# A minibinder for a Bradyrhizobium transcriptional regulator

The target was a transcriptional regulator from Bradyrhizobium.

Target sequence: MLAQRLSRNLTDEERMIAYIEAAGASGIAAYEIANKGKIARDRVAVIGEMFENMGMIRSALVRTSDRGRKGTRYFMSKYGEPMIGEGGRLIPA

Starting binder sequence: MSRAEEIVRFLRSLAKLFGGKSPELQAAIDDAIQNFSEKASRRELRRFLRLIRKRARRRSGSRSRRRVLRLFRLWERNVLARR

Predicted starting complex, target first:
């Protein structure tokens, strides 16, 4: 009940930046944000582009498993440019 | 990146978002970019935000004004404050 009310007071942008902040240096995938925030995938992409254009976040195409496809992942800019290995996997900082 | 470059980047992103949707907001953003580029101070950014509040109030269209102010708060916290 209380958590539902708090969610109603935050915009998609506010929730999305909070998810990216909480993810730390590992970042968070666009689909994870969409699922977690109940935000349409195309709206996550629009907000992500806006945040990146403003310098708040960085994005990269990252593979999360050996068999998975690459998906967009977002990182707070304070962690610098994310490093991606030959396999498309995130190189830990 | 210098603080001045970060502020211009923010203002240009606002122009991209609001260009064509509100000519009045577009003009205010363009003026702010020019004024900030001449003086390169956070005081000029704050003057811009004050003008945005004033102009949006006159047009009864507070939605765009609120969105600009929310975006500024998020940007300031995450870029200028270096979180």
């Amino acid at each position: 009940m209380l958590a539902q009310r708090l969610s109603r007071n935050l915009t998609d942008e506010e929730r999305m930046i909070a998810y990216i902040e909480a993810a730390g240096a590992s970042g968070i995938a666009a689909y994870e944000i969409a699922n977690k925030g109940k935000i349409a995938r195309d709206r996550v992409a629009v907000i992500g582009e806006m945040f990146e254009n403003m310098g708040m976040i960085r994005s990269a195409l990252v593979r999360t498993s050996d068999r998975g496809r690459k998906g967009t992942r977002y990182f707070m800019s304070k962690y610098g440019e994310p490093m991606i290995g030959e396999g498309g996997r995130l190189i830990p900082a | 990146m210098s603080r001045a470059e970060e502020i211009v980047r923010f203002l240009r992103s606002l122009a991209k978002l609001f260009g064509g949707k509100s000519p009045e907001l577009q003009a205010a953003i363009d003026d702010a970019i020019q004024n900030f580029s001449e003086k390169a101070s956070r005081r000029e950014l704050r003057r811009f935000l004050r003008l945005i509040r004033k102009r949006a109030r006159r047009r009864s269209g507070s939605r765009s004004r609120r969105r600009v102010l929310r975006l500024f708060r998020l940007w300031e916290r995450n870029v200028l404050a270096r979180r």

All structures and binding outcomes described here were computed rather than measured.

## Side chains along binder helices 1 and 4

The first design carried Phe10→Tyr and Leu17→Val in helix 1 and was expected to be a weaker binder than the starting sequence, which remained the template for further mutations. Neither sequence could be placed reliably on the target, so contacts could not explain the loss.

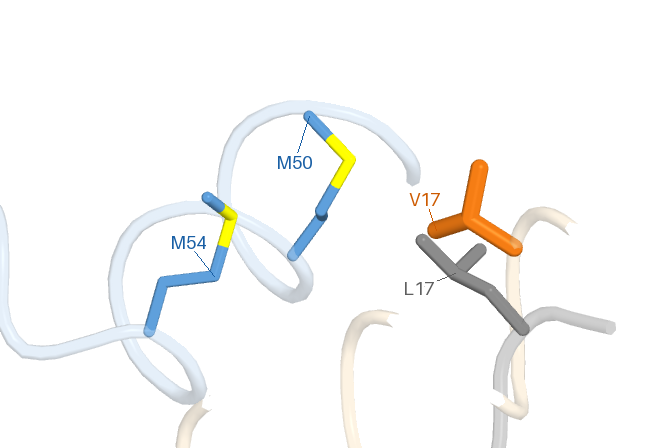
Leu17→Val near target Met50 and Met54, with the old side chain gray, the new one orange and target residues blue. Only one of the repeated predictions is pictured each time, with dashes for its possible hydrogen bonds; the text counts only contacts that most of the models share.

Arg9→Tyr in helix 1, with Arg83→Gln at the C-terminus, was disfavored by the calculation. Two positive charges were removed, and the binding mode stayed uncertain.

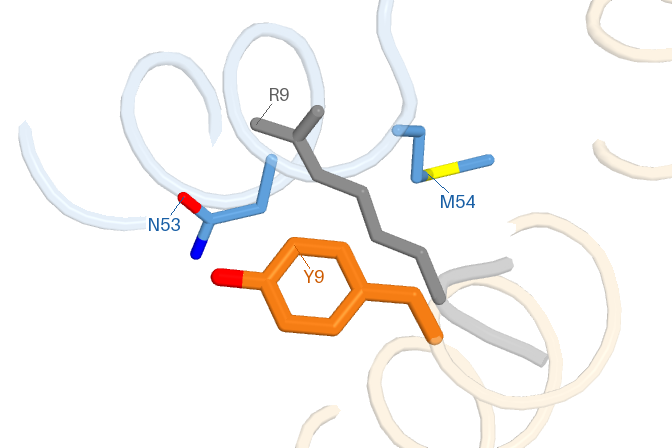
Arg9→Tyr near target Asn53 and Met54, with the old binder overlaid on the new pose.

In helix 4, Leu71→Ala and Arg77→Asn gave a weaker predicted binder. Both shortened a side chain, but no dependable model showed whether contacts were lost.

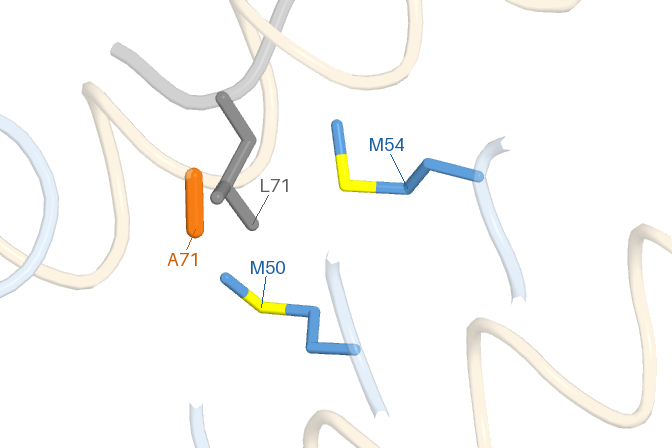
Leu71→Ala beside target Met50 and Met54.

Pairing Leu71→His with Arg83→Leu was also disfavored. The helix gained a polar ring and the tail lost a charge, without the binder finding a defined position.

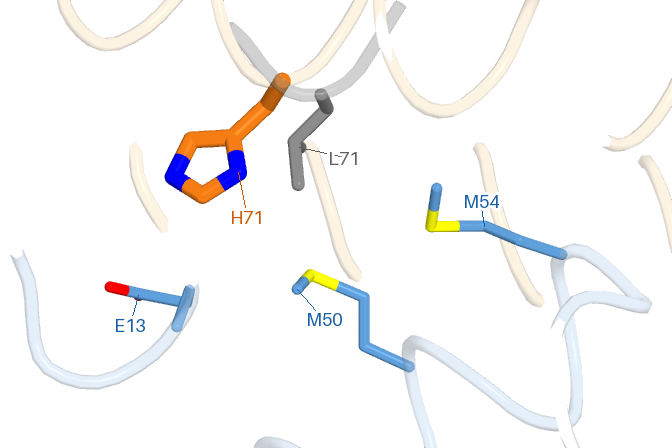
Leu71→His with target Glu13, Met50 and Met54.

Phe10→Leu with Leu74→Asp was expected to weaken binding. The placement was unresolved, though aspartate is a poor helix former and costly to bury, which may have counted against it in helix 4.

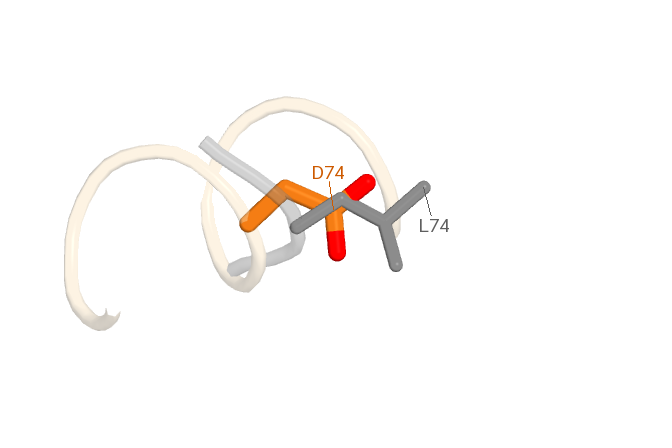
Leu74→Asp, with the old binder overlaid on the new pose and no target residue close enough to draw.

Leu14→Glu and Asn78→Leu together were disfavored. They put a charge at a hydrophobic position in helix 1 and a hydrophobe at a polar one in helix 4. Their effects could not be separated, and the docking remained doubtful.

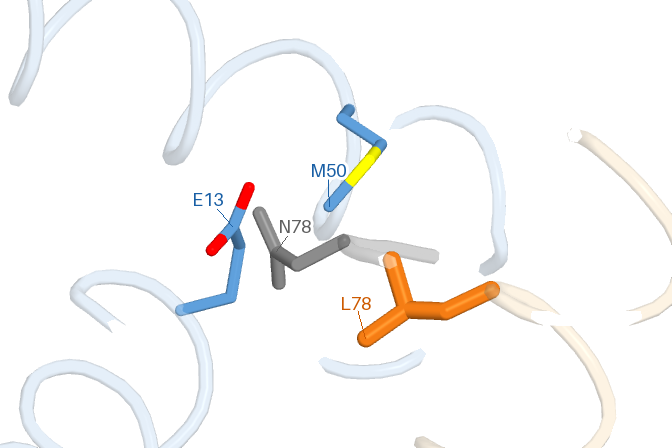
Asn78→Leu near target Glu13 and Met50, with the old binder superposed on the new pose.

The design with Ser13→Thr and Lys16→His was predicted to bind more weakly. No trustworthy interface emerged, but both replacements are somewhat less suited to a helix, a possible cost to helix 1.

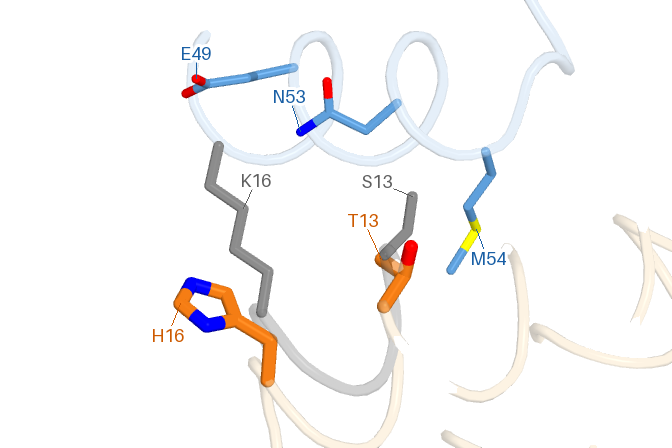
Ser13→Thr and Lys16→His with target Glu49, Asn53 and Met54.

Arg9→Leu plus Arg77→Lys was disfavored as well. Both gave up arginine's versatile hydrogen-bonding group, although position 77 stayed positive. The model was too uncertain to show which change mattered.

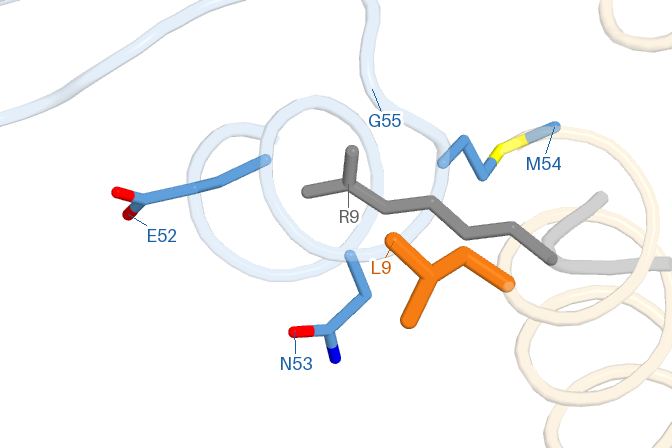
Arg9→Leu beside target Glu52, Asn53, Met54 and Gly55.

Arg12→Lys and Leu74→Ile produced a weaker expected binder. Charge and hydrophobicity were conserved, and the poorly defined complex offered no explanation.

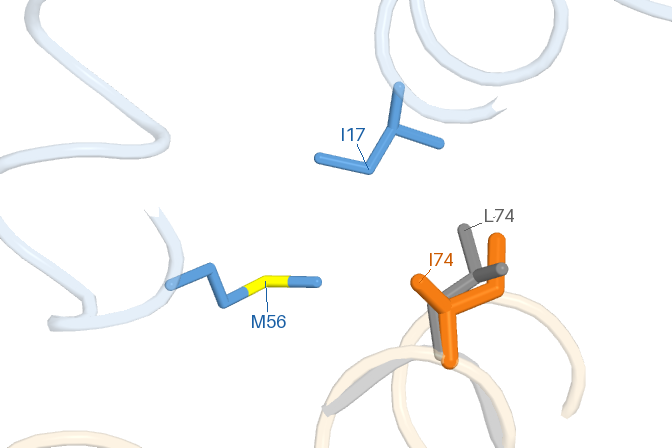
Leu74→Ile near target Ile17 and Met56, with the old binder overlaid on the new pose.

Phe10→Gln with Lys16→Glu was disfavored by the calculation. Helix 1 lost an aromatic ring and had one charge reversed, again without a credible placement.

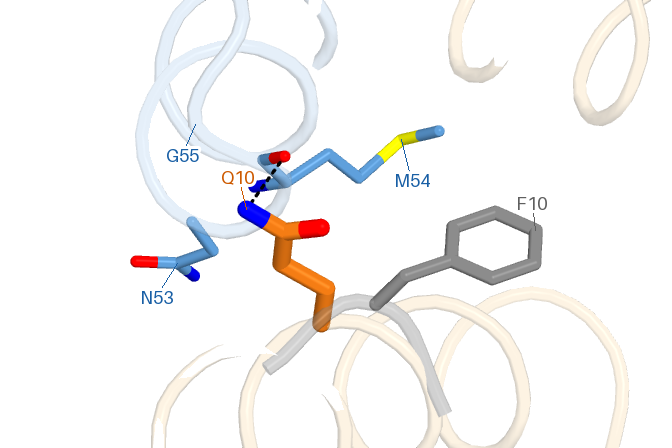
Phe10→Gln with target Asn53, Met54 and Gly55.

Combining Lys16→Ile and Leu71→Pro lowered the predicted binding strength. Proline lacks the amide hydrogen needed within a helix and may have distorted helix 4, but no reliable complex supported that inference.

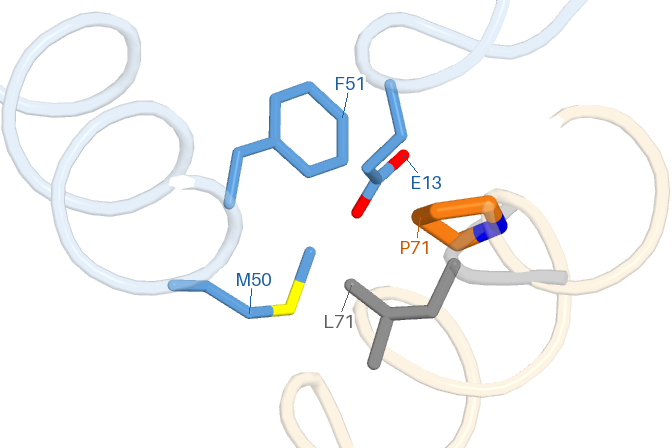
Leu71→Pro near target Glu13, Met50 and Phe51, with the old binder superposed on the new pose.

Arg67→Leu and Leu71→Met were disfavored relative to the template. Removing a charge from helix 4 and introducing a more flexible hydrophobe left the orientation unsettled.

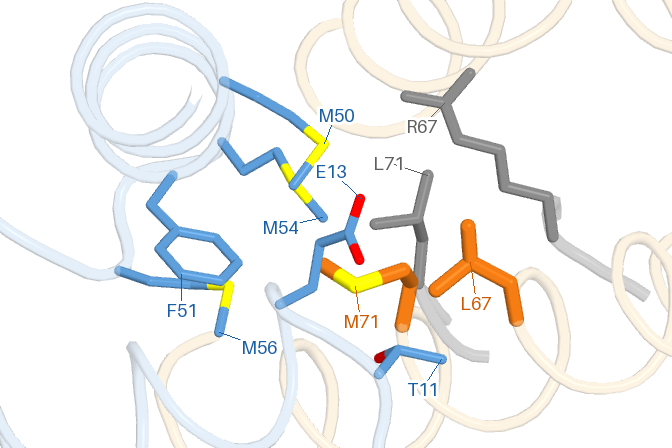
Arg67→Leu and Leu71→Met with target Thr11, Glu13, Met50, Phe51, Met54 and Met56.

The design bearing Arg70→Gln and Leu71→Gln was expected to be a weaker binder. Neutral amides replaced a charge and a hydrophobe, with no firm contacts to interpret. The starting sequence was still the template.

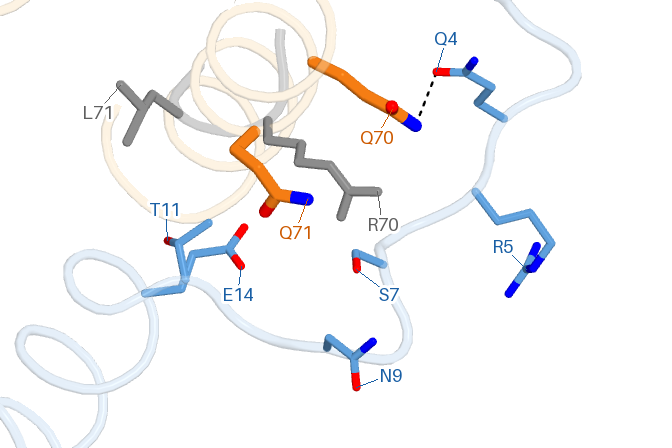
Arg70→Gln and Leu71→Gln near target Gln4, Arg5, Ser7, Asn9, Thr11 and Glu14, with the old binder overlaid on the new pose.

## Binder positions 17 and 78

Leu17→Tyr with Asn78→Phe was expected to give a far stronger binder, and this design became the template. Where the starting sequence had no dependable placement, both helices now had defined contacts. In helix 1, Tyr17 lay against target Val46, Glu49 and Met50 and hydrogen-bonded to Glu49 and Asn53. In helix 4, Phe78 rested on target Ile17, Glu21, Met56 and Met76.

Each ring plausibly suited its surroundings. Tyrosine can cover nonpolar surface while offering a hydroxyl to polar neighbors, and phenylalanine matches a patch of isoleucine and methionines better than a small amide does. Because the mutations arrived together, neither could be credited alone.

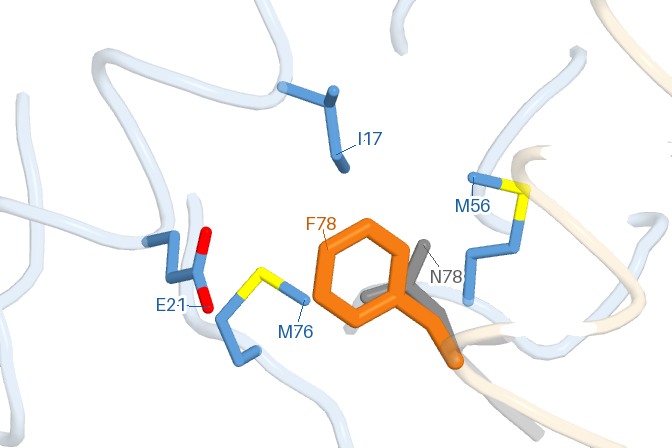
Asn78→Phe among target Ile17, Glu21, Met56 and Met76.

## The surface around target Met54

Ser13→Ala with Phe36→Leu was favored over that template, and both mutations were carried forward. Ser13 had touched target Met54, whereas Ala13 met both Asn53 and Met54. Binder Tyr17 also gained contact with target Glu13. Alanine may have helped by stabilizing helix 1 and presenting a small nonpolar face to the methionine. Position 36, in a binder loop, had no persistent target contact with either side chain, although an indirect contribution could not be excluded.

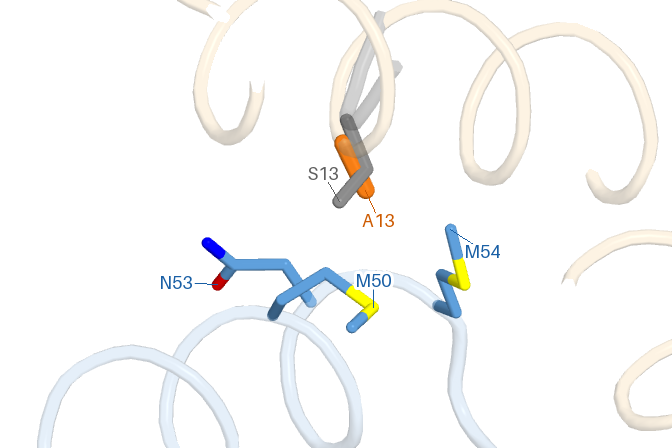
Ser13→Ala beside target Met50, Asn53 and Met54.

## Helix 1 and the arginines of helix 4

Phe10→Tyr and Arg70→Leu were expected to make a far weaker binder and were not kept. Residue 10 contacted target Met54 with either ring. Leu70 still lay against target Thr11 and Glu14, but could not form the salt bridge that Arg70 had made with Glu14. Elsewhere, binder Tyr17 lost its packing against target Glu13 and Ile47, and binder Leu71 lost Glu13, while binder Leu74 gained target Met56.

Losing the charge pair may have shifted the interface. However, the added hydroxyl at position 10 could also have contributed, since both designs containing it were disfavored.

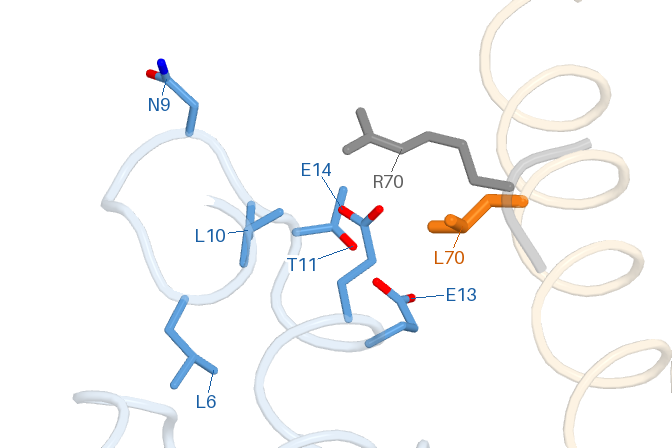
Arg70→Leu with target Leu6, Asn9, Leu10, Thr11, Glu13 and Glu14.

Arg9→Lys with Arg67→Glu left predicted binding essentially unchanged, and the template was retained. Arg9 had hydrogen-bonded to the backbone of target Glu52 and Asn53 and leaned on Asn53 and Met54, while Lys9 only grazed Asn53 and Gly55. Arg67 had formed a salt bridge with target Glu13 but also sat near the positive target Arg43, and Glu67 made no lasting contact. Relief of that repulsion may have offset the losses, or these interactions may have been worth little. The contacts alone did not settle it.

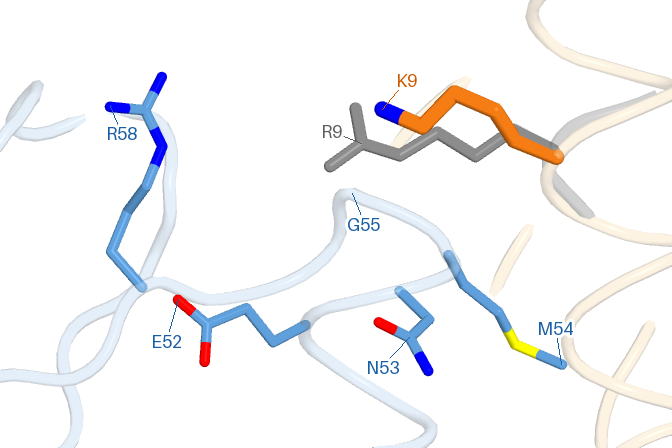
Arg9→Lys near target Glu52, Asn53, Met54, Gly55 and Arg58.

## The interface as a whole

The best design combined Ser13→Ala, Leu17→Tyr, Phe36→Leu and Asn78→Phe. It had a confidently modelled interface and was expected to be a far stronger binder than the start.

Final binder sequence: MSRAEEIVRFLRALAKYFGGKSPELQAAIDDAIQNLSEKASRRELRRFLRLIRKRARRRSGSRSRRRVLRLFRLWERFVLARR

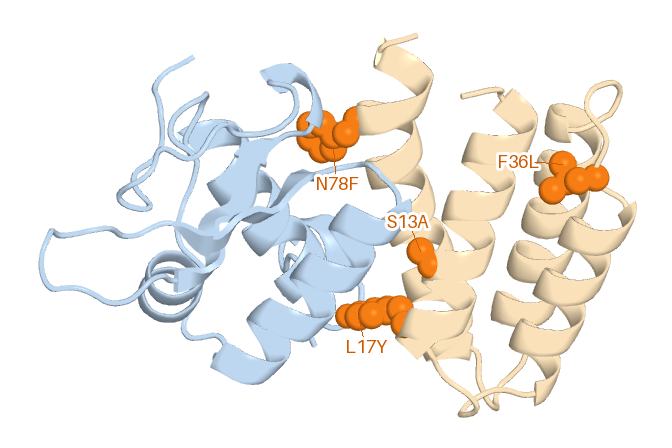
The final complex, with the target pale blue, the binder pale orange and side chains that differ from the start as orange spheres.

The predictions favored two helices covering the target's methionine-rich surface, with aromatic residues at binder positions 17 and 78. Phe78 covered the patch around target Ile17, Met56 and Met76. In the final model, Tyr17 lay against target Glu13, Val46, Ile47 and Met50 and hydrogen-bonded to Glu13, so its nonpolar site was more consistent than its polar partner.

The rest of the favored core was largely hydrophobic. Binder Phe10, Leu14 and the small Ala13 gathered around target Met54, whose backbone accepted a hydrogen bond from binder Trp75. Trp75 and Val79 covered target Met56, while binder Leu71 reached target Met50 and binder Leu74 reached target Ile17. Around this core, positive side chains met target glutamates: Lys16 paired with Glu49, Arg70 with Glu14, and Arg77 with Glu21. Binder Arg9 and Arg67 appeared more negotiable.

Every design that altered binder position 10, 14, 16, 70, 71, 74 or 77 was disfavored, although always through paired mutations and mostly without a reliable structure. Within those limits, the predictions favor keeping the aromatic pair, a small residue at position 13 and the basic rim, and avoiding charges, added polarity or proline in the hydrophobic core.